# Fitting a minibinder to the helical face of a phosphatase domain

The surface covered here is a mostly helical patch on a phosphotyrosine protein phosphatase I domain-containing protein from a Candidatus Rokubacteria bacterium. It mixes alanine, valine and leucine side chains with several arginines, and a 94-residue minibinder lays its first two helices across it.

Target sequence: MSGRAEETMVTEQGKVLFVCLHGSAKSLIAAEYFNRLAAARGLAARATSVGTEPDDAIPPRVTQGLQDDGIDVAGRRPRRPAPADVEAAAVVVTFGCDLGELAARAPRIERWDDVPLVSEDFRRARDVIVARVTGLLRDPAFAR

Starting binder: NKEEEERKKEFKEYEKIFKELRADALKALENLKKSKNDKKEFKKALKNAKNSFWFLIMFFFALFDFAPEEEKKKYDKLLKKAVEEFKKILKLNQ

Backbone model:
């Protein structure tokens, strides 16, 4: 009974699932900056990140780049998408990877295939991701 | 040529995003000023203002990568003002 009121406050703004191959670079960076910007705007929208072939750990270069921007991801481990992750998302964003059979469960997929490699240029990749995240937050699904 | 036209498109896209981030930062600053008498709201507003100005300043540098030379002087003035506000916000850190 009381849980219904809490869900109503959250579900009105939707969720985003960011997906890359390893779940430890582009998707993680996108989720962190999406959440930071959404919170700064007072929006309830939130994002998570997953990898279709997840790494064991976040690369030190990614951890350091995020830490330089004041984002602590220490102890986070990349994980594989579950069907529930995809079904809960209002939008699924992929970074040049294939969701396979899970793609059919997504109500909407956006492909961000032109984001530069994080390992080559963290700042450039971050800047492109922030531009895309800012544009995504214009979507009416996330306006409240 | 085609590369020059693509750079112009990128600048226009980034200019739109910059305007949004600047509006966010200005709103966050207003909310920070309104929250001075509520310790819980002030702490939240301070975090939001730091984040909003961080995004704005970070994106100034991204915008400069695509800005034609005649636009850079205008944005340099805006950057200096944003940095001064950010310094003030950082001094409010407990």
């Amino acid at each position: 009974m009381s849980g219904r009121a809490e869900e109503t406050m959250v579900t009105e703004q939707g969720k985003v699932l960011f997906v890359c191959l390893h779940g430890s670079a582009k998707s993680l960076i996108a989720a962190e900056y999406f959440n930071r910007l959404a919170a700064a705007r007072g929006l309830a929208a939130r994002a998570t990140s997953v990898g279709t072939e997840p790494d064991d750990a976040i690369p030190p270069r990614v951890t350091q780049g995020l830490q330089d921007d004041g984002i602590d991801v220490a102890g986070r481990r990349p994980r594989r998408p579950a069907p529930a992750d995809v079904e809960a998302a209002a939008v699924v964003v992929t970074f040049g990877c294939d969701l396979g059979e899970l793609a059919a469960r997504a109500p909407r997929i956006e492909r961000w295939d032109d984001v530069p490699l994080v390992s080559e240029d963290f700042r450039r990749a971050r800047d492109v991701i922030v531009a895309r995240v800012t544009g995504l937050l214009r979507d009416p699904a996330f306006a409240r | 040529n085609k590369e020059e036209e693509e750079r112009k498109k990128e600048f226009k896209e980034y200019e739109k995003i910059f305007k949004e981030l600047r509006a966010d930062a200005l709103k966050a600053l207003e909310n920070l000023k309104k929250s001075k008498n509520d310790k819980k709201e002030f702490k939240k507003a301070l975090k939001n203002a730091k984040n909003s100005f961080w995004f704005l300043i970070m994106f100034f540098f991204a915008l400069f990568d695509f800005a034609p030379e005649e636009e850079k002087k205008k944005y340099d003035k805006l950057l200096k003002k944003a940095v001064e506000e950010f310094k003030k916000i950082l001094k409010l850190n407990q």

All structures and outcomes below are computational predictions about the interface, with nothing measured. Each candidate is compared with the parent sequence, meaning the best design up to that point. Changes are always in the binder.

## 1. Position 48

Methionine in place of Asn48, on the second helix, is predicted to be strongly beneficial and enters the parent sequence. Both side chains rest against the target's Ala40, so the contacts do not explain the size of the gain. A flexible, nonpolar chain may simply suit that methyl group better than an amide does.

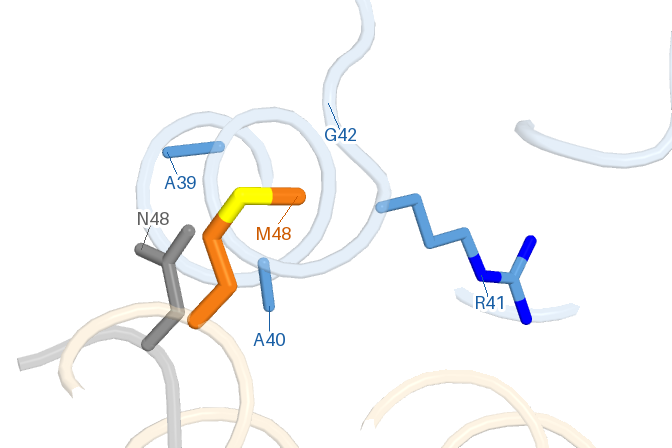
Methionine in place of Asn48 near the target's Ala40 and Arg41, with the old side chain gray, the new one orange and target residues blue. The close-ups each come from a single predicted structure, whose polar contacts are dashed; a bond that most other predictions lack is treated as absent in the text.

## 2. Position 58

Leucine in place of Met58 comes out far behind in the prediction. Methionine reaches the target's Arg126 and Val130, whereas leucine keeps only Arg126. The shorter, branched chain probably leaves the valine poorly covered, despite being hydrophobic itself.

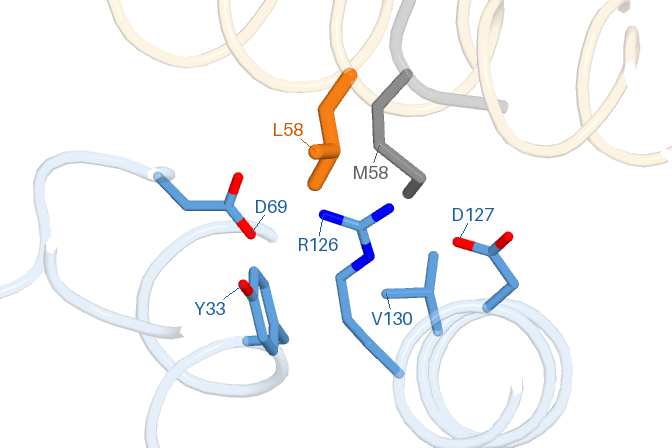
Leucine in place of Met58, with the target's Arg126 and Val130.

## 3. Positions 17 and 73

Alanine in place of Ile17, with glutamate in place of Lys73, is predicted to be neutral, and neither is kept. On the first helix, alanine still meets the target's Ala131 and Thr134. Position 73, on the third helix, has no lasting target contact either way.

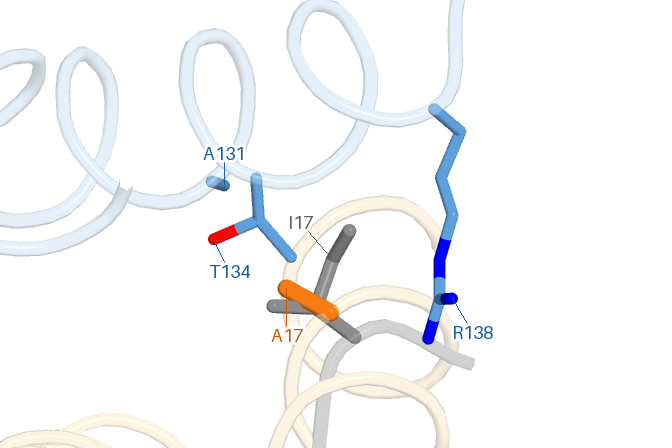
Alanine in place of Ile17, with the target's Ala131 and Thr134.

## 4. Positions 13, 59 and 62

This candidate has tyrosine in place of Glu13, serine in place of Phe59 and leucine in place of Ala62, and is predicted to be severely damaging. Tyrosine gains a hydrogen bond to the target's Ala131 backbone, and leucine spreads from its Asp127 onto Arg124 and Val128. Serine, however, gives up phenylalanine's packing on the target's Val130 and Ala131. Uncovering that nonpolar patch is a plausible cost, though no change is isolated.

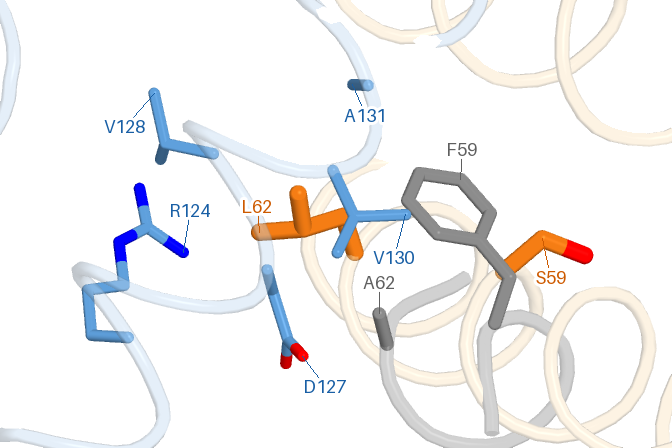
Leucine in place of Ala62 and serine in place of Phe59, with the target's Asp127, Val130 and Ala131.

## 5. Positions 51, 54 and 59

With aspartate in place of Asn51, phenylalanine in place of Trp54 and methionine in place of Phe59, the candidate comes out ahead in the prediction and becomes the parent sequence. Asn51 lay against the target's Ala40, while aspartate forms a salt bridge with its Arg36. Phe54 preserves tryptophan's contacts with the target's Tyr33, Arg36 and Asp69. Met59 still covers the target's Val130 and Ala131 and adds Asp127. The credit belongs to the set.

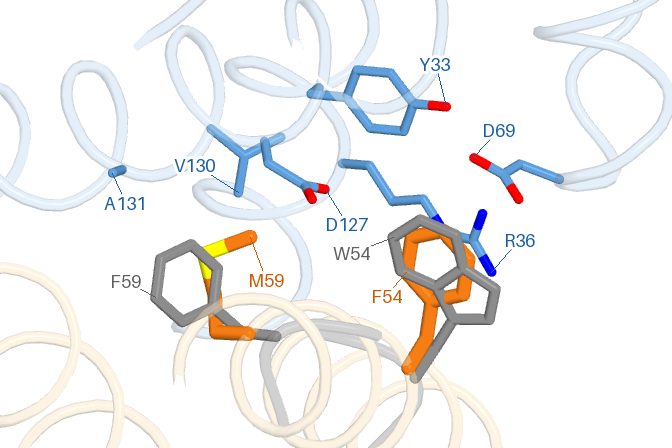
Phenylalanine in place of Trp54 and methionine in place of Phe59, with the target's Tyr33, Arg36, Val130 and Ala131.

## 6. Position 65

Serine in place of Asp65 is predicted to be deleterious. It removes an awkward negative charge near the target's Asp127, but also a salt bridge to its Arg123. The binder's Glu10 and Tyr14 lose their polar links to the target's Arg124 too. The lost attractions apparently outweigh the relieved repulsion.

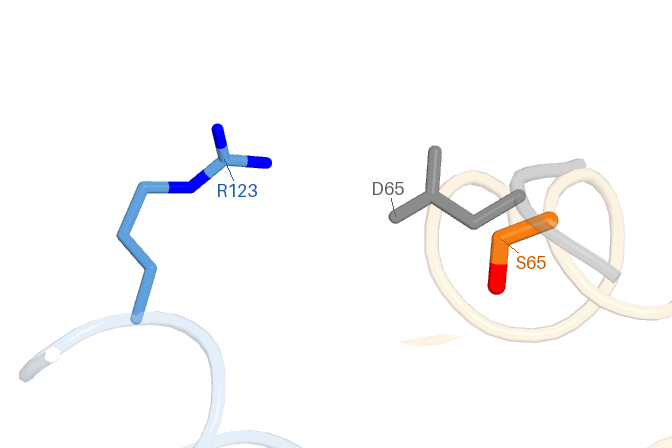
Serine in place of Asp65, with the target's Arg123.

## 7. Position 17

On its own, alanine in place of Ile17 is predicted to be tolerated, leaving the parent sequence unchanged. The methyl group again reaches the target's Ala131 and Thr134, suggesting that isoleucine's extra bulk is unnecessary. Nearby, the binder's Glu13 pairs with the target's Arg132, while Tyr14 loses its hydrogen bond to the target's Arg124.

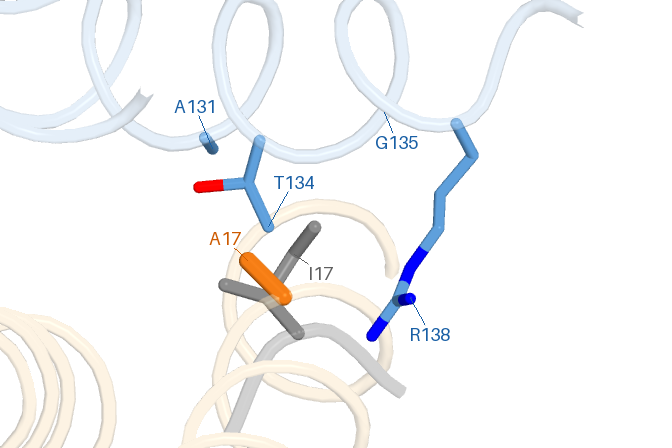
Alanine in place of Ile17, with the target's Ala131, Thr134 and Gly135.

## 8. Positions 13 and 17

Leucine in place of Glu13, combined with alanine in place of Ile17, is predicted to be advantageous, and both are carried forward. Glutamate had no persistent partner in the parent sequence, but leucine settles against the target's Val128, Ala131 and Arg132. Ala17 keeps the target's Ala131 and Thr134. Since alanine alone was neutral, the gain points to leucine covering nonpolar surface, possibly helped by its smaller neighbor.

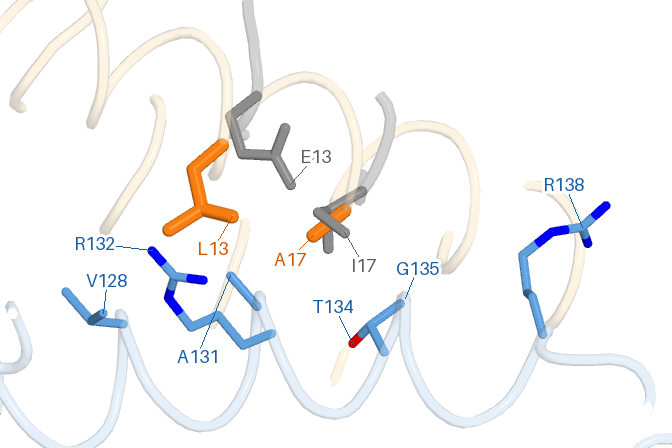
Alanine in place of Ile17 and leucine in place of Glu13, with the target's Val128, Ala131, Arg132 and Thr134.

## 9. Positions 14, 54 and 58

Lysine in place of Tyr14, tyrosine in place of Phe54 and phenylalanine in place of Met58 are together predicted to be neutral, and are not adopted. Lys14 keeps the target's Asp127 but loses Val128 and Ala131. Tyr54 leaves the target's Tyr33 and Arg36 and only grazes Asp69. Phe58 holds the target's Arg126 and, unlike leucine, Val130, while adding Tyr33. Gains and losses may be cancelling.

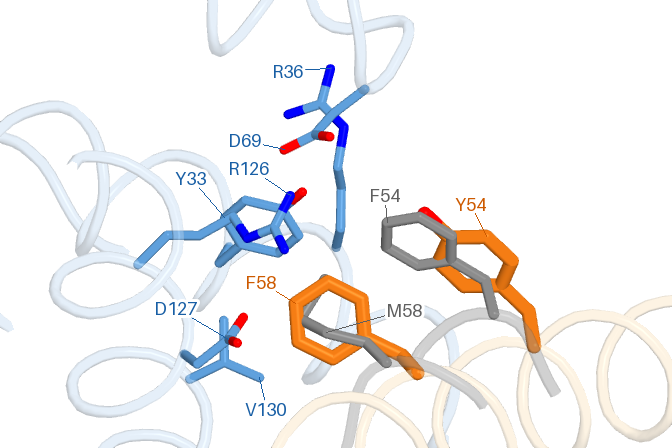
Phenylalanine in place of Met58 and tyrosine in place of Phe54, with the target's Tyr33, Asp69, Arg126 and Val130.

## 10. Position 14

Histidine in place of Tyr14 comes out level in the prediction, so tyrosine stays. The smaller ring still lies on the target's Asp127 and Val128, and losing Ala131 seems to cost little.

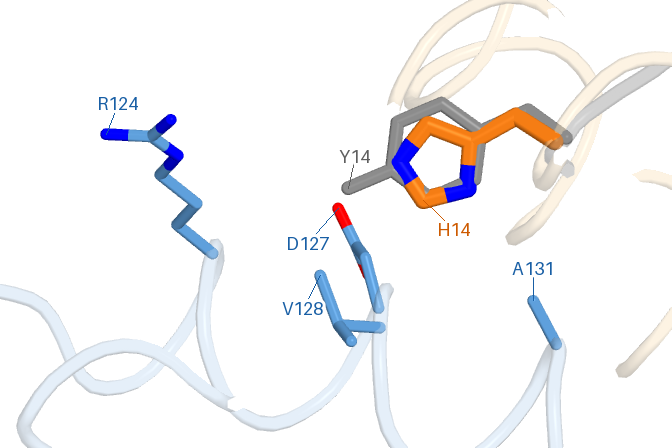
Histidine in place of Tyr14, with the target's Asp127, Val128 and Ala131.

## 11. Positions 13, 48 and 62

Alanine in place of Leu13, isoleucine in place of Met48 and methionine in place of Ala62 put this candidate far behind in the prediction. Ala13 loses hold of the target's Val128, Ala131 and Arg132. Ile48 sits on the target's Ala40, which methionine only brushes in this parent sequence, and Met62 meets its Asp127 just as alanine did. The lost leucine packing is the most visible suspect, but the other changes may contribute.

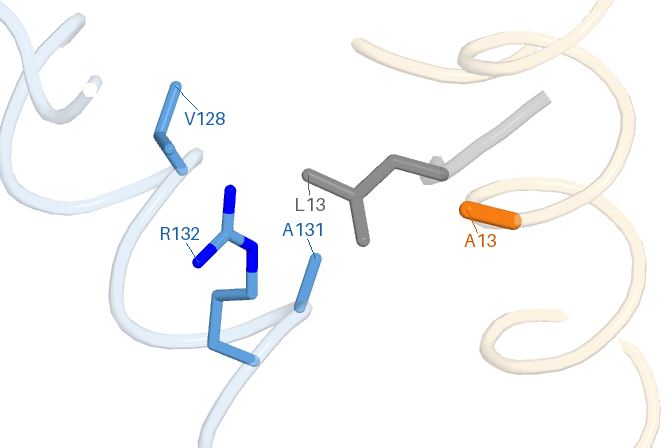
Alanine in place of Leu13, with the target's Val128, Ala131 and Arg132.

## 12. Positions 17, 20 and 51

Lysine in place of Ala17, glutamine in place of Glu20 and serine in place of Asp51 are predicted to be highly deleterious. The candidate cannot be placed reliably on the target, so its contacts are unknown. In the parent sequence, Ala17 meets the target's Ala131 and Thr134, Glu20 its Thr134 and Arg138, and Asp51 its Arg36. Removing acids while adding a long, positive side chain probably suits this arginine-rich face badly.

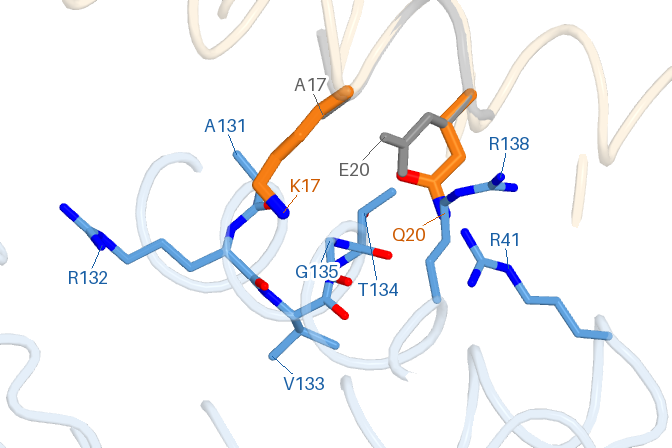
Lysine in place of Ala17 and glutamine in place of Glu20, laid onto the parent sequence's pose, with the target's Ala131, Thr134 and Arg138.

## 13. Positions 14 and 48

The candidate with leucine in place of Tyr14 and leucine in place of Met48 comes out behind in the prediction. Leu14 retains the target's Asp127 but not Val128 or Ala131, and the binder's Leu13 also slips off that valine. Leu48 rests on the target's Ala40. Candidate 9 lost the same first-helix contacts without falling behind, so removing methionine may matter too.

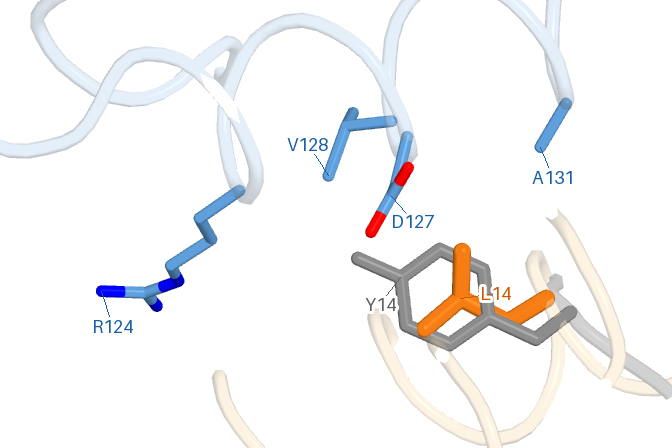
Leucine in place of Tyr14, with the target's Asp127, Val128 and Ala131.

## 14. Positions 51 and 54

Glutamine in place of Asp51, alongside aspartate in place of Phe54, is predicted to be tolerated, though the pair is not kept. Gln51 gives up the salt bridge to the target's Arg36 and just skims Ala39 and Ala40. Asp54 drops the ring's contacts with the target's Tyr33, Arg36 and Asp69. These interactions look substantial, yet appear dispensable.

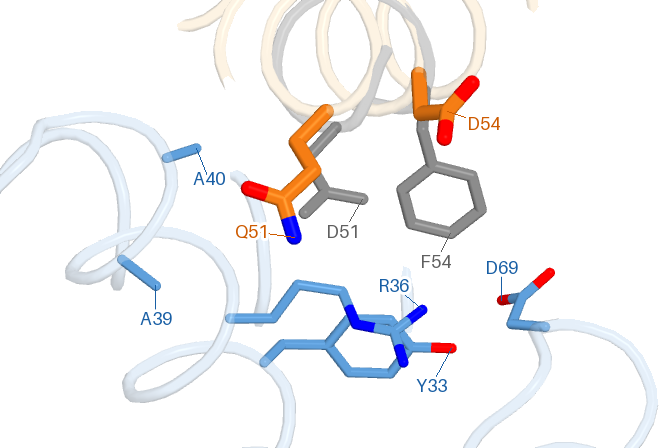
Glutamine in place of Asp51 and aspartate in place of Phe54, with the target's Tyr33, Arg36 and Asp69.

## 15. Positions 13 and 14

Lysine in place of Leu13, with asparagine in place of Tyr14, is predicted to be very damaging. Lysine trades leucine's packing for a positive charge beside the target's Arg132. Asparagine only glances off the target's Ala131, where tyrosine also covered Asp127 and Val128. Repulsion and lost nonpolar cover likely compound each other.

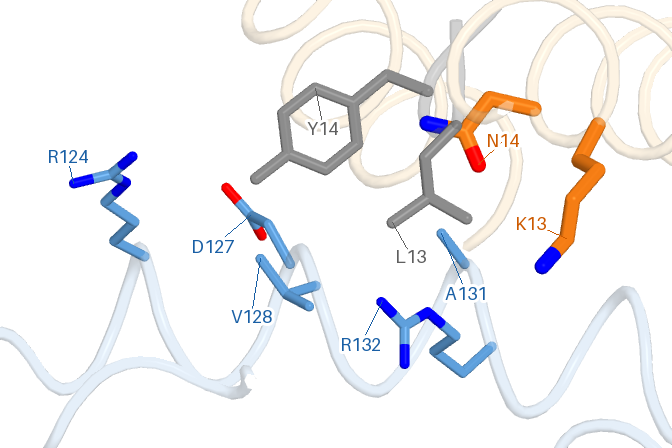
Asparagine in place of Tyr14 and lysine in place of Leu13, with the target's Val128, Ala131 and Arg132.

## 16. Position 59

Tyrosine in place of Met59 comes out behind in the prediction. It keeps the target's Val130 and Ala131 and even hydrogen-bonds to the backbone at Asp127 and Ala131. However, the binder's Tyr14 loses the target's Ala131, and Ala17 and Glu20 lose its Thr134. The rigid ring and its hydroxyl may be nudging the first helix away.

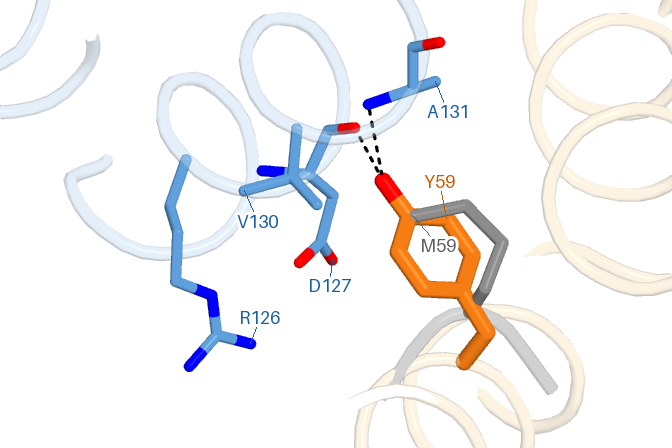
Tyrosine in place of Met59, with the target's Asp127, Val130 and Ala131.

## 17. Position 54

Alanine in place of Phe54 is predicted to be neutral, and phenylalanine remains. Contacts with the target's Tyr33, Arg36 and Asp69 disappear, as does the salt bridge from the binder's Asp51. This supports the inference from candidate 14 that neither position is essential.

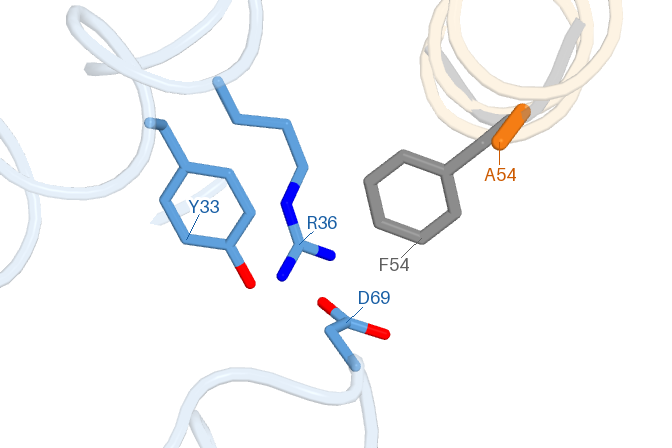
Alanine in place of Phe54, with the target's Tyr33, Arg36 and Asp69.

## 18. Position 66

For leucine in place of Phe66, the prediction is essentially unchanged, and so is the parent sequence. Phenylalanine scarcely reaches the target's Arg124 and leucine has no regular partner, as expected at the interface's edge. The binder's Glu3 and Glu6 pair with that arginine, while its Arg7 brings a like charge close.

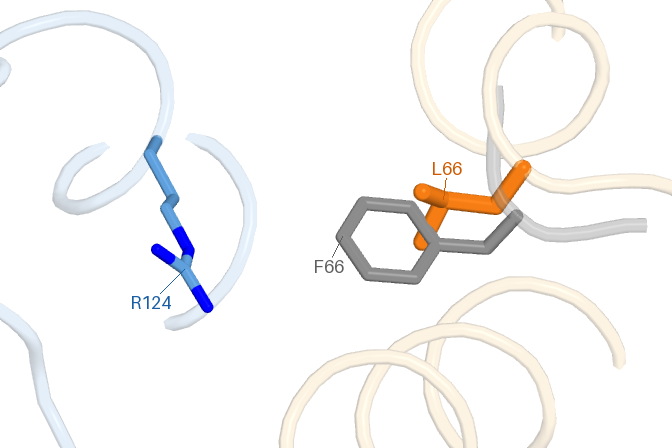
Leucine in place of Phe66, with the target's Arg124.

## What this target wants from a binder

The best design overall is candidate 8, which comes out far ahead of the start and has a confidently predicted interface. It carries Leu13, Ala17, Met48, Asp51, Phe54 and Met59.

Final binder: NKEEEERKKEFKLYEKAFKELRADALKALENLKKSKNDKKEFKKALKMAKDSFFFLIMMFFALFDFAPEEEKKKYDKLLKKAVEEFKKILKLNQ

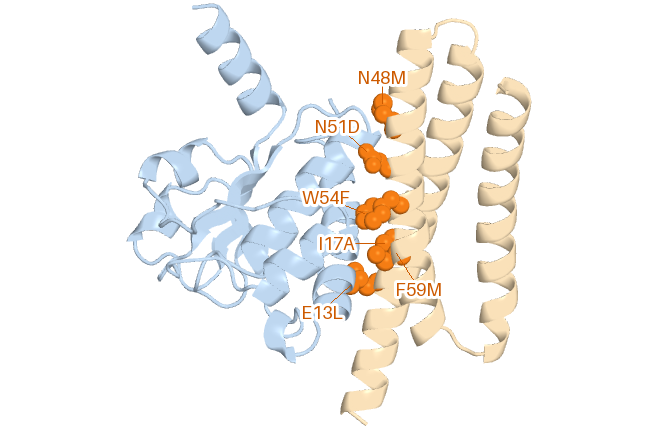
The final complex, with the target pale blue, the binder pale orange and side chains that differ from the start as orange spheres.

The predictions favor well-fitted nonpolar cover over the target's Val128, Val130 and Ala131. That means leucine at binder position 13, a side chain at 58 that reaches the target's Val130, and methionine rather than tyrosine at 59. Alanine suffices at 17, and tyrosine or histidine serves at 14. Methionine is favored over asparagine at 48, despite its light contact. The binder's Leu21 and Phe55 also pack against the target, but their importance is untested.

Around this core, the predictions lean toward acidic side chains facing the target's arginines. Aspartate is preferred to serine at binder position 65, and the final design sets Glu10, Glu20 and Asp24 against the target's Arg124, Arg138 and Arg41, respectively. Binder positions 51, 54 and 66 appear forgiving.

The clearest things to avoid are leucine at 58 and tyrosine at 59. Lysine at 13 or 17, alanine at 13, serine at 59 and larger residues at 62 also deserve caution, although each is predicted to fare badly only as part of a combination.